User: What surface does this minibinder cover on its target, a YhcH/YjgK/YiaL family protein from Treponema?

Target: MIIDTIENIEKYAAAFPQLKTVAAVLRSGKAETAMTGSYTTDDASVRYSVSEYQTRTKGTKGYETHRHAADVQFIVSGEEIIDVCENTGMKAQSEYDAESDIQFFDGELATTYIAKPGKFIVLFPGEGHEPCISAKNPETVRKIVFKLAM

Starting binder: MRIIRAKNAEEAARELARVLREIFPDKKVTVKAMPLRNGPTVLLIKIGDEELSIDADDRRRLIYGGVPVRIERV

Predicted structure:
């Protein structure tokens, strides 16, 4: 897991070269102004989506994991909580769905990340997270999620 | 706004897929109802390469391709 300000994202690009593509897309302004939907990049291993939704109280579905992608998440407007669970002691809540690259787990809360404009989080394969949680009251969030194939 | 009325998670998945295919006619859309051991059924949504999940009883407004959509359970 990486949490930092957007200005620092390229500091991690030596270890994770796909973050250069992420930085280039963000600098272009394309993702921040795009319609909601899915988009490709010049790098076949990097895609992103833009979504808008209302946040809600922490649910019961537990923590989601991905096996074949890292998430890089950016808030365009609004604020949400992303809870990240402990990497040990997770119990499967579902089968793995290969089409969506998702499996849900029960686990112990490790970190509460307050996602805001100007910040980013990287969630690597196997890291359990629950996004879209209201920080205070339900609010509309516009979010960019990059999927880095790994 | 598009309002989907469904009596269960499986019907919600089918109706949401139908609405999303109208919004994105040039993309592959699938919606699956996935049961959880200790929680509500989850709708797994794929629109082209975009992947999302929502609770099947989620009543909040979602926006897809500039079109607001909401699921109402009957």
């Amino acid at each position: 897991m990486i949490i930092d300000t957007i200005e620092n994202i390229e500091k991690y690009a030596a270890a994770f070269p796909q973050l250069k593509t992420v930085a280039a897309v963000l600098r272009s302004g394309k993702a921040e102004t795009a319609m909601t939907g899915s988009y490709t990049t010049d790098d076949a291993s990097v895609r992103y989506s833009v979504s808008e939704y209302q946040t809600r109280t922490k649910g019961t579905k537990g923590y989601e994991t991905h096996r074949h992608a890292a998430d890089v998440q950016f808030i365009v407007s609004g604020e949400e909580i992303i809870d990240v669970c402990e990497n040990t002691g997770m119990k499967a809540q579902s089968e793995y769905d290969a089409e969506s690259d998702i499996q849900f787990f029960d686990g112990e809360l490790a970190t509460t990340y307050i996602a805001k404009p100007g910040k980013f989080i990287v969630l690597f394969p196997g890291e359990g997270h629950e996004p879209c949680i209201s920080a205070k009251n339900p609010e509309t969030v516009r979010k960019i999620v990059f999927k880095l194939a790994m | 706004m598009r309002i989907i009325r469904a009596k269960n998670a499986e019907e919600a998945a089918r109706e949401l897929a139908r609405v999303l295919r109208e919004i994105f006619p040039d993309k592959k859309v699938t919606v699956k109802a996935m049961p959880l051991r200790n929680g509500p059924t989850v709708l797994l949504i794929k629109i082209g390469d975009e992947e999302l999940s929502i609770d099947a009883d989620d009543r909040r407004r979602l926006i897809y391709g500039g079109v607001p959509v909401r699921i109402e359970r009957v």

Advisor: It lays its strands across a patch of target strands and loops. Binder M34, L36, V42 and L44 gather around target F104, while binder R37 and N38 hydrogen-bond to target Q93. Binder K32 forms salt bridges with target D97 and E99, and binder E51 with target R47. All structures and outcomes here are computed, so every statement about binding is a prediction from a modeled interface, not a measurement.

User: Each mutant is compared with the parent sequence, the best binder so far. What does E50K/L62Y do?

Advisor: It scores below the parent sequence. Binder E50 rests against target S49, and binder L62 grazes target E52 and Y53. The mutant cannot be placed reliably, so the charge reversal and the added ring cannot be judged separately.

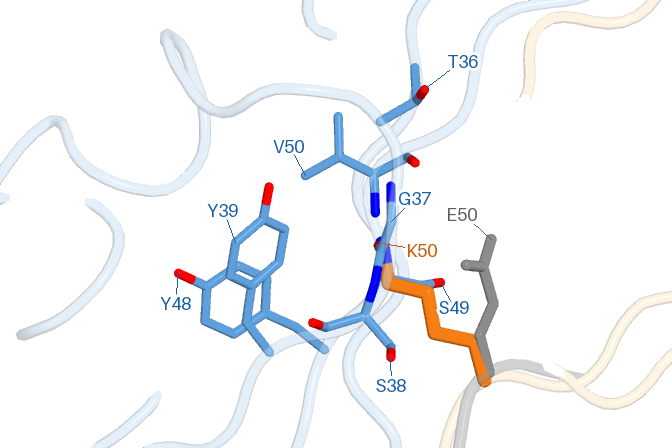
E50K is overlaid on the parent pose near target S38 and S49, with the old side chain gray, the new one orange and target residues blue. Throughout, dashed lines are the polar contacts of just the one model drawn; the description keeps to bonds found in a majority of the models.

User: What about R37A/S53P/L62H/Y64F?

Advisor: Predicted binding is reduced, with no dependable pose. Binder R37 hydrogen-bonds to target Q93, while the other mutated residues only skim the target. Proline lacks a backbone NH and may disturb the strand at binder position 53, but that is an inference.

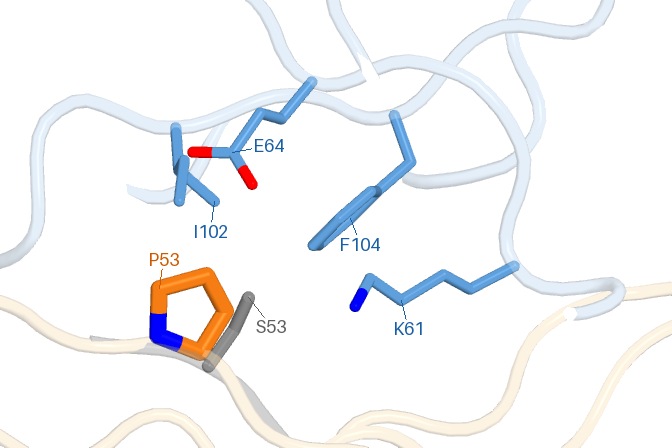
S53P is overlaid on the parent pose near target K61, E64, I102 and F104.

User: How does K27Q/K32R/L44F/I63V fare?

Advisor: The predicted effect is negative, and the binding mode is uncertain. Binder L44 sits against target D97, I102 and F104, where a rigid ring might fit poorly. K32R keeps its charge but changes shape beside target D97 and E99. No mutation is isolated.

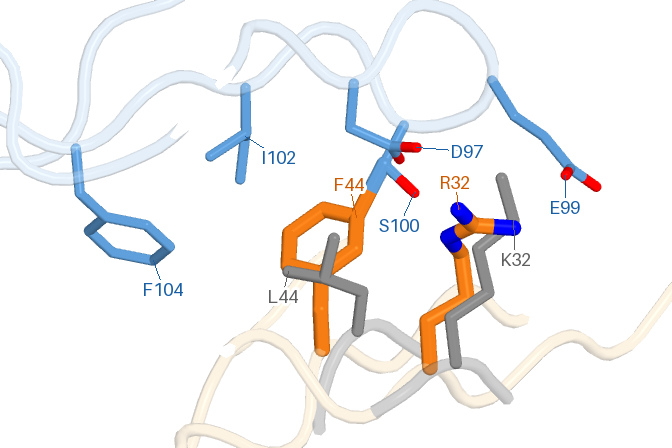
L44F and K32R are shown with target D97, E99, I102 and F104.

User: And L44A/G66Q?

Advisor: This mutant scores below the parent sequence, again without a trustworthy pose. Alanine would cover less of target I102 and F104, so binder position 44 may need something leucine-sized. G66Q could also contribute by restricting a loop near target T36.

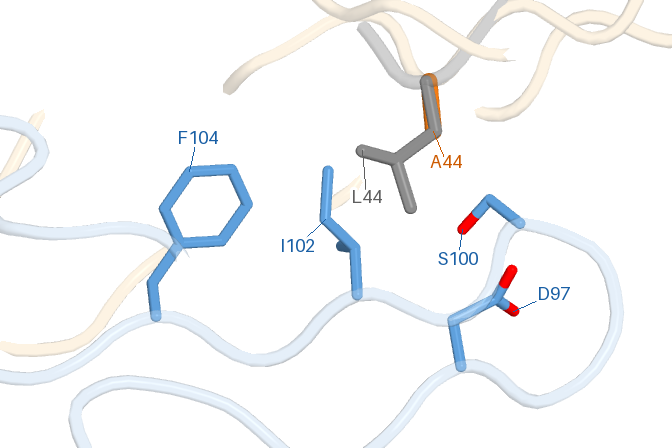
L44A is overlaid on the parent pose near target D97, I102 and F104.

User: What happens with E51V/R61P?

Advisor: Predicted binding is improved, and both mutations carry forward. Binder V51 gives up the salt bridge to target R47 but reaches I102 as well as S100, plausibly suiting that partly nonpolar spot. Binder D49 takes over target R47, and binder D58 pairs with target R56. Binder P61 replaces a marginal arginine and makes no steady contact, so any benefit may lie in loop shape.

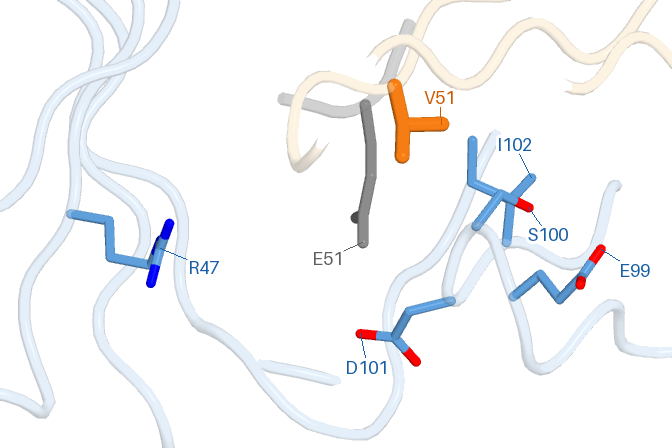
E51V is shown with target R47, S100 and I102.

User: What does L36F/I54E do on that background?

Advisor: Predicted binding is essentially unchanged, so the parent sequence stays. Binder F36 adds target S94 to its neighbors, and binder E54 turns a simple contact with target R56 into a salt bridge. Binder D49 loses its bridge to target R47, however, so gains and losses may cancel.

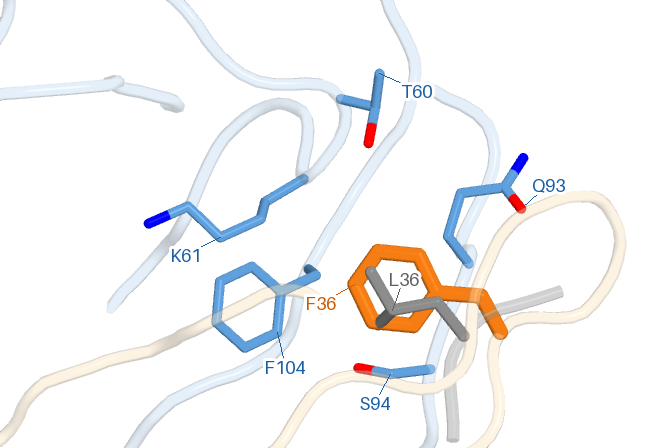
L36F is shown with target K61, Q93, S94 and F104.

User: And K32A/P35A?

Advisor: The pair scores below the parent sequence. Binder position 35 brushes target Q93 and S94 either way, but alanine at 32 loses the salt bridges to target D97 and E99. That loss is the likelier cause, since a lysine complements this acidic loop.

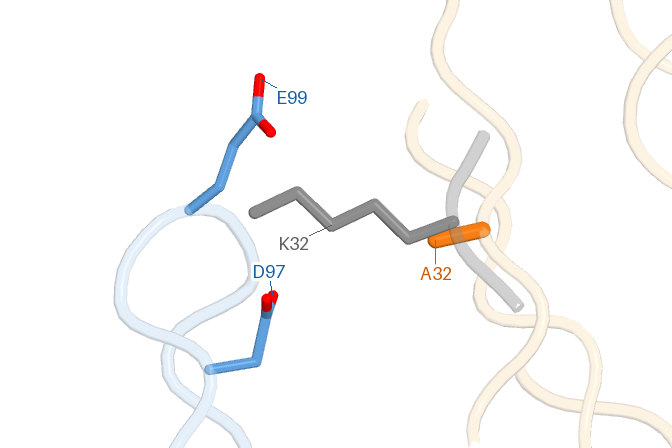
K32A is shown with target D97 and E99.

User: How about N38R/P40G/L62R/I63V?

Advisor: It scores far above the parent sequence and replaces it. Binder R38 keeps a backbone hydrogen bond to target Q93, and its long, charged side chain reaches target D106 and the backbone of T60 and K61. Binder R62 hydrogen-bonds to target S51 and lies against Y53. Binder V63 settles against target T36 and E52, pairing backbones with E52, while binder G40 stays marginal. Both ends of the interface seem better anchored, though no single mutation can take the credit.

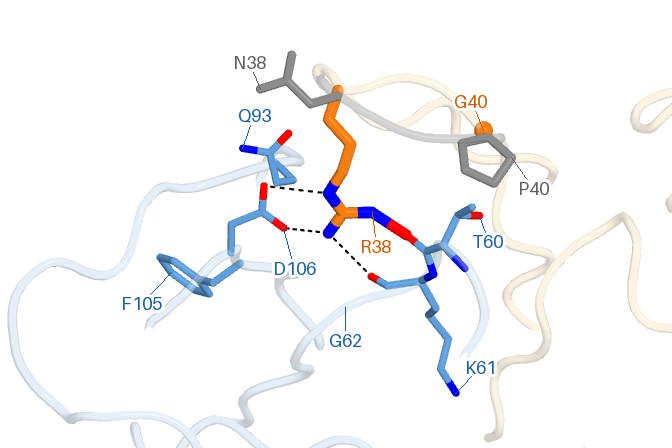
N38R and P40G are shown with target T60, K61, Q93 and D106.

User: What comes of V63I/G66L?

Advisor: Predicted binding is sharply reduced. Both binder positions lose their hold: 63 on target T36 and E52, and 66 on target T36. Binder R60 and R62 also end up near target R56, where like charges repel. The added bulk may dislodge this edge of the binder.

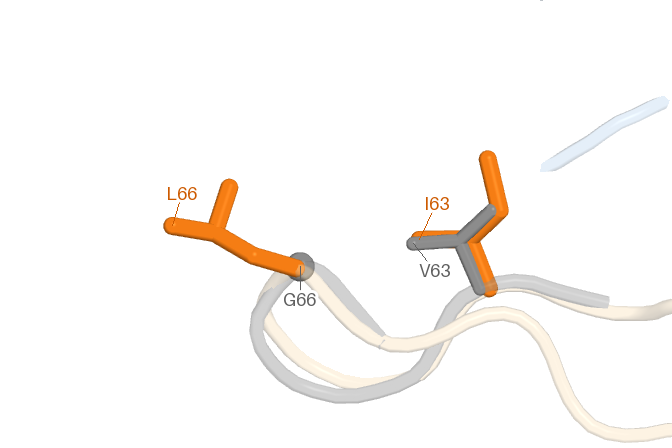
V63I and G66L are shown with the old binder laid onto the new pose, with no target residue close enough to draw.

User: And R37K/R38Q/R60H/Y64E?

Advisor: The predicted effect is strongly negative. Binder K37 and Q38 retain backbone bonds to target Q93, but the arginines' salt bridges to target E95 and D106 vanish. Binder H60 leaves target Q54 and P138, and binder E64 makes no steady contact. The lost charge pairs plausibly account for part of the drop.

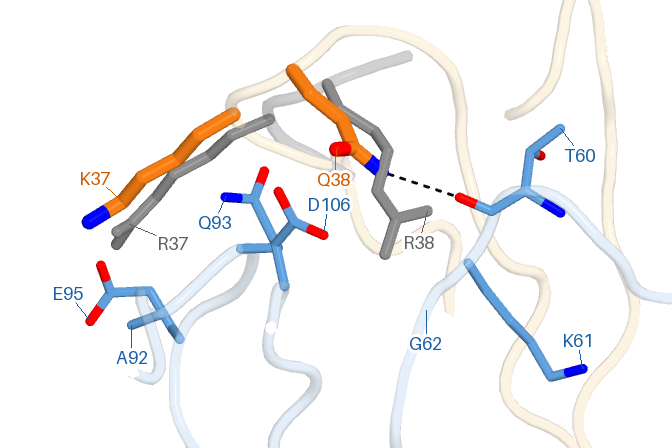
R38Q and R37K are shown with target Q93, E95 and D106.

User: What about K32V/D49S/E50K/D55R?

Advisor: It scores far below the parent sequence, and its placement is unreliable. Binder K32, D49 and D55 all form salt bridges in the parent sequence, with target D97 and E99, R47, and R56 respectively. The replacements cannot supply those pairings, and binder R55 would probably repel target R56.

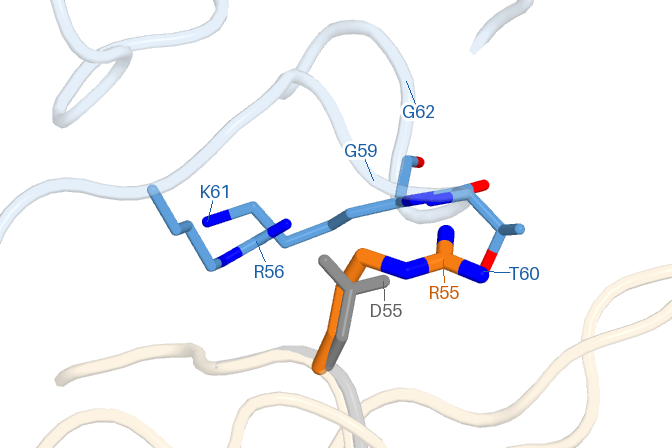
D55R is overlaid on the parent pose near target R56, T60 and K61.

User: How does S53W/R60Q do?

Advisor: Predicted binding is greatly reduced. Binder S53 hydrogen-bonds to target K61 and E64. Tryptophan keeps the E64 bond but trades those to K61 for contact with K61 and F104. Binder Q60 only grazes target Q54, T55 and R56. The large ring may crowd a site suited to serine, though the mutations are not separated.

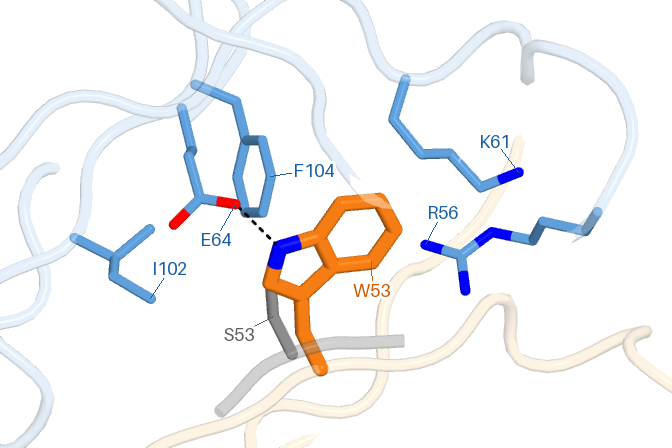
S53W is shown with target K61, E64, I102 and F104.

User: And R37N/D55Y?

Advisor: Here the predicted effect is heavily negative. Binder N37 still bonds to target A92 and Q93 but loses the salt bridge to E95. Binder Y55 spreads over the target loop from R56 to K61, yet gives up the bridge to R56. Broader contact apparently does not replace matched charges.

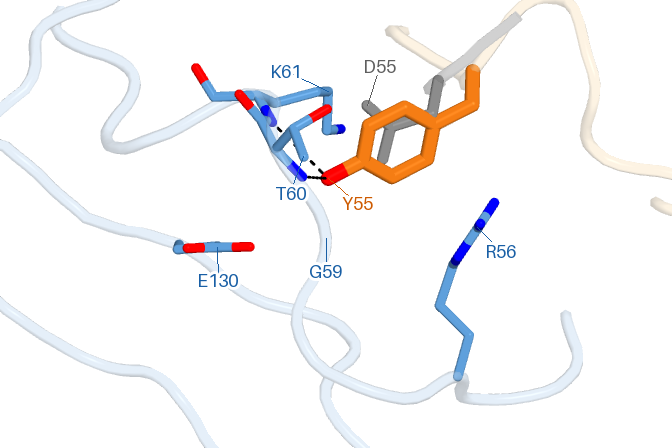
D55Y is shown with target R56, G59, T60 and K61.

User: What does R38N/V42D/V63Q/Y64L give?

Advisor: It scores far below the parent sequence, with no credible pose. Asparagine at binder position 38 cannot form the salt bridge to target D106. V42D would put a charge against target F104, and V63Q alters the fit at target T36 and E52. Any of these could contribute.

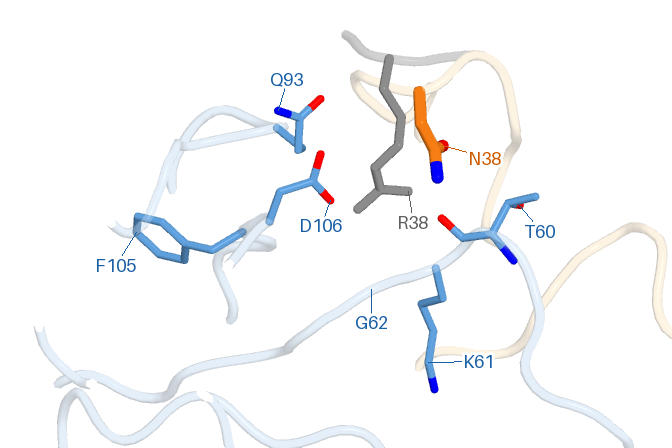
R38N is overlaid on the parent pose near target T60, K61, Q93 and D106.

User: What about V42Y/R60Q?

Advisor: Predicted binding is improved, making this the parent sequence. Binder Y42 keeps contact with target F104, shifts from K61 to T60 and hydrogen-bonds to the backbone of G62, combining a nonpolar ring with a polar tip. Binder Q60 keeps target Q54 and P138 and adds R56, without a repelling charge. R60Q also appears in the much lower-scoring S53W/R60Q, so it is no guarantee of a gain.

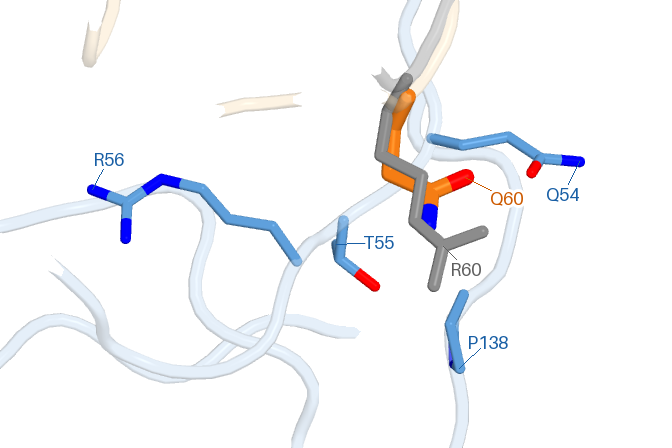
R60Q is shown with target Q54, R56 and P138.

User: And K32N/P35Y/R62L/V63H?

Advisor: Predicted binding is severely reduced. Binder N32 loses the salt bridges to target D97 and E99, and binder L62 leaves target Y53. Binder H63 gives up target T36 and the backbone pairing with E52, while binder Y35 stays peripheral. Weakening separate anchors together probably explains the drop.

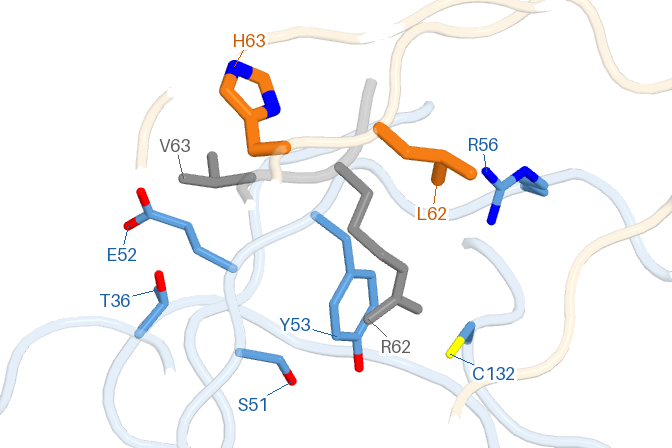
R62L and V63H are shown with target T36, E52, Y53 and R56.

User: How does Y42V/K46R/Q60R/Y64P compare?

Advisor: It scores far below the parent sequence. Binder V42 loses the bond to target G62, and binder R60 trades its contacts with target Q54 and P138 for a backbone bond to R56. Binder R46 bonds to the backbone of target E99, and binder P64 has no steady contact. The mutant undoes V42Y/R60Q, and proline may also distort the strand beside binder V63.

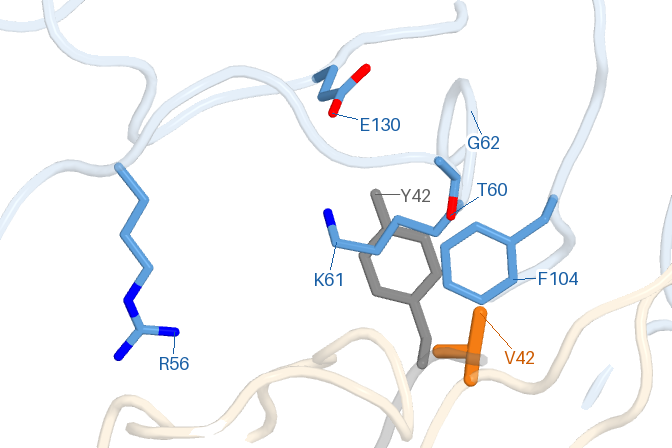
Y42V is shown with target T60, K61, G62 and F104.

User: Which design is best overall?

Advisor: The one carrying N38R/P40G/V42Y/E51V/R60Q/R61P/L62R/I63V. It scores far above the start, and its interface is predicted with confidence.

Final binder: MRIIRAKNAEEAARELARVLREIFPDKKVTVKAMPLRRGGTYLLIKIGDEVLSIDADDRQPRVYGGVPVRIERV

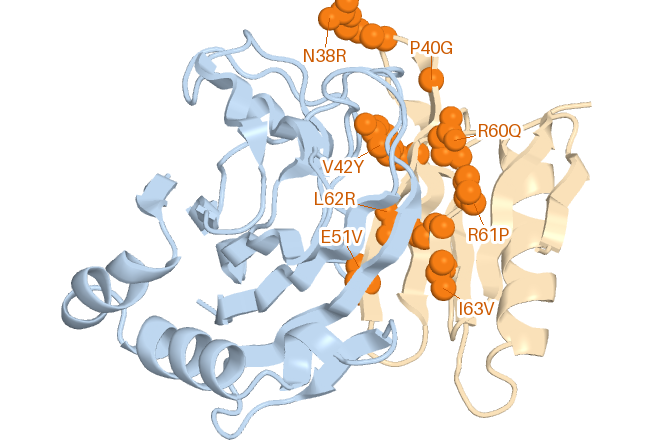
The final complex is shown with the target pale blue, the binder pale orange and side chains that differ from the start as orange spheres.

User: What does this target want from a binder?

Advisor: The predictions favor a nonpolar center ringed by matched charges, though the mutations come in groups, so individual roles are inferred. Around target F104, they favor binder M34 and L44, leucine or phenylalanine at 36, and a tyrosine at 42 that also reaches target G62.

The target's acidic loops suit binder K32 at D97 and E99, binder R37 at E95 and binder R38 at D106. Target R47 suits binder D49, and target R56 suits binder D55 and D58. Compact residues are favored at binder V51, S53 and V63, the last pairing its backbone with target E52. Binder Q60 and P61 lie along target Q54, and binder R62 along target Y53.

The predictions argue against stripping the charges from binder positions 32, 37, 38 and 55, resizing binder L44, adding bulk at binder positions 53, 63 or 66, and crowding target R56 with positive charge.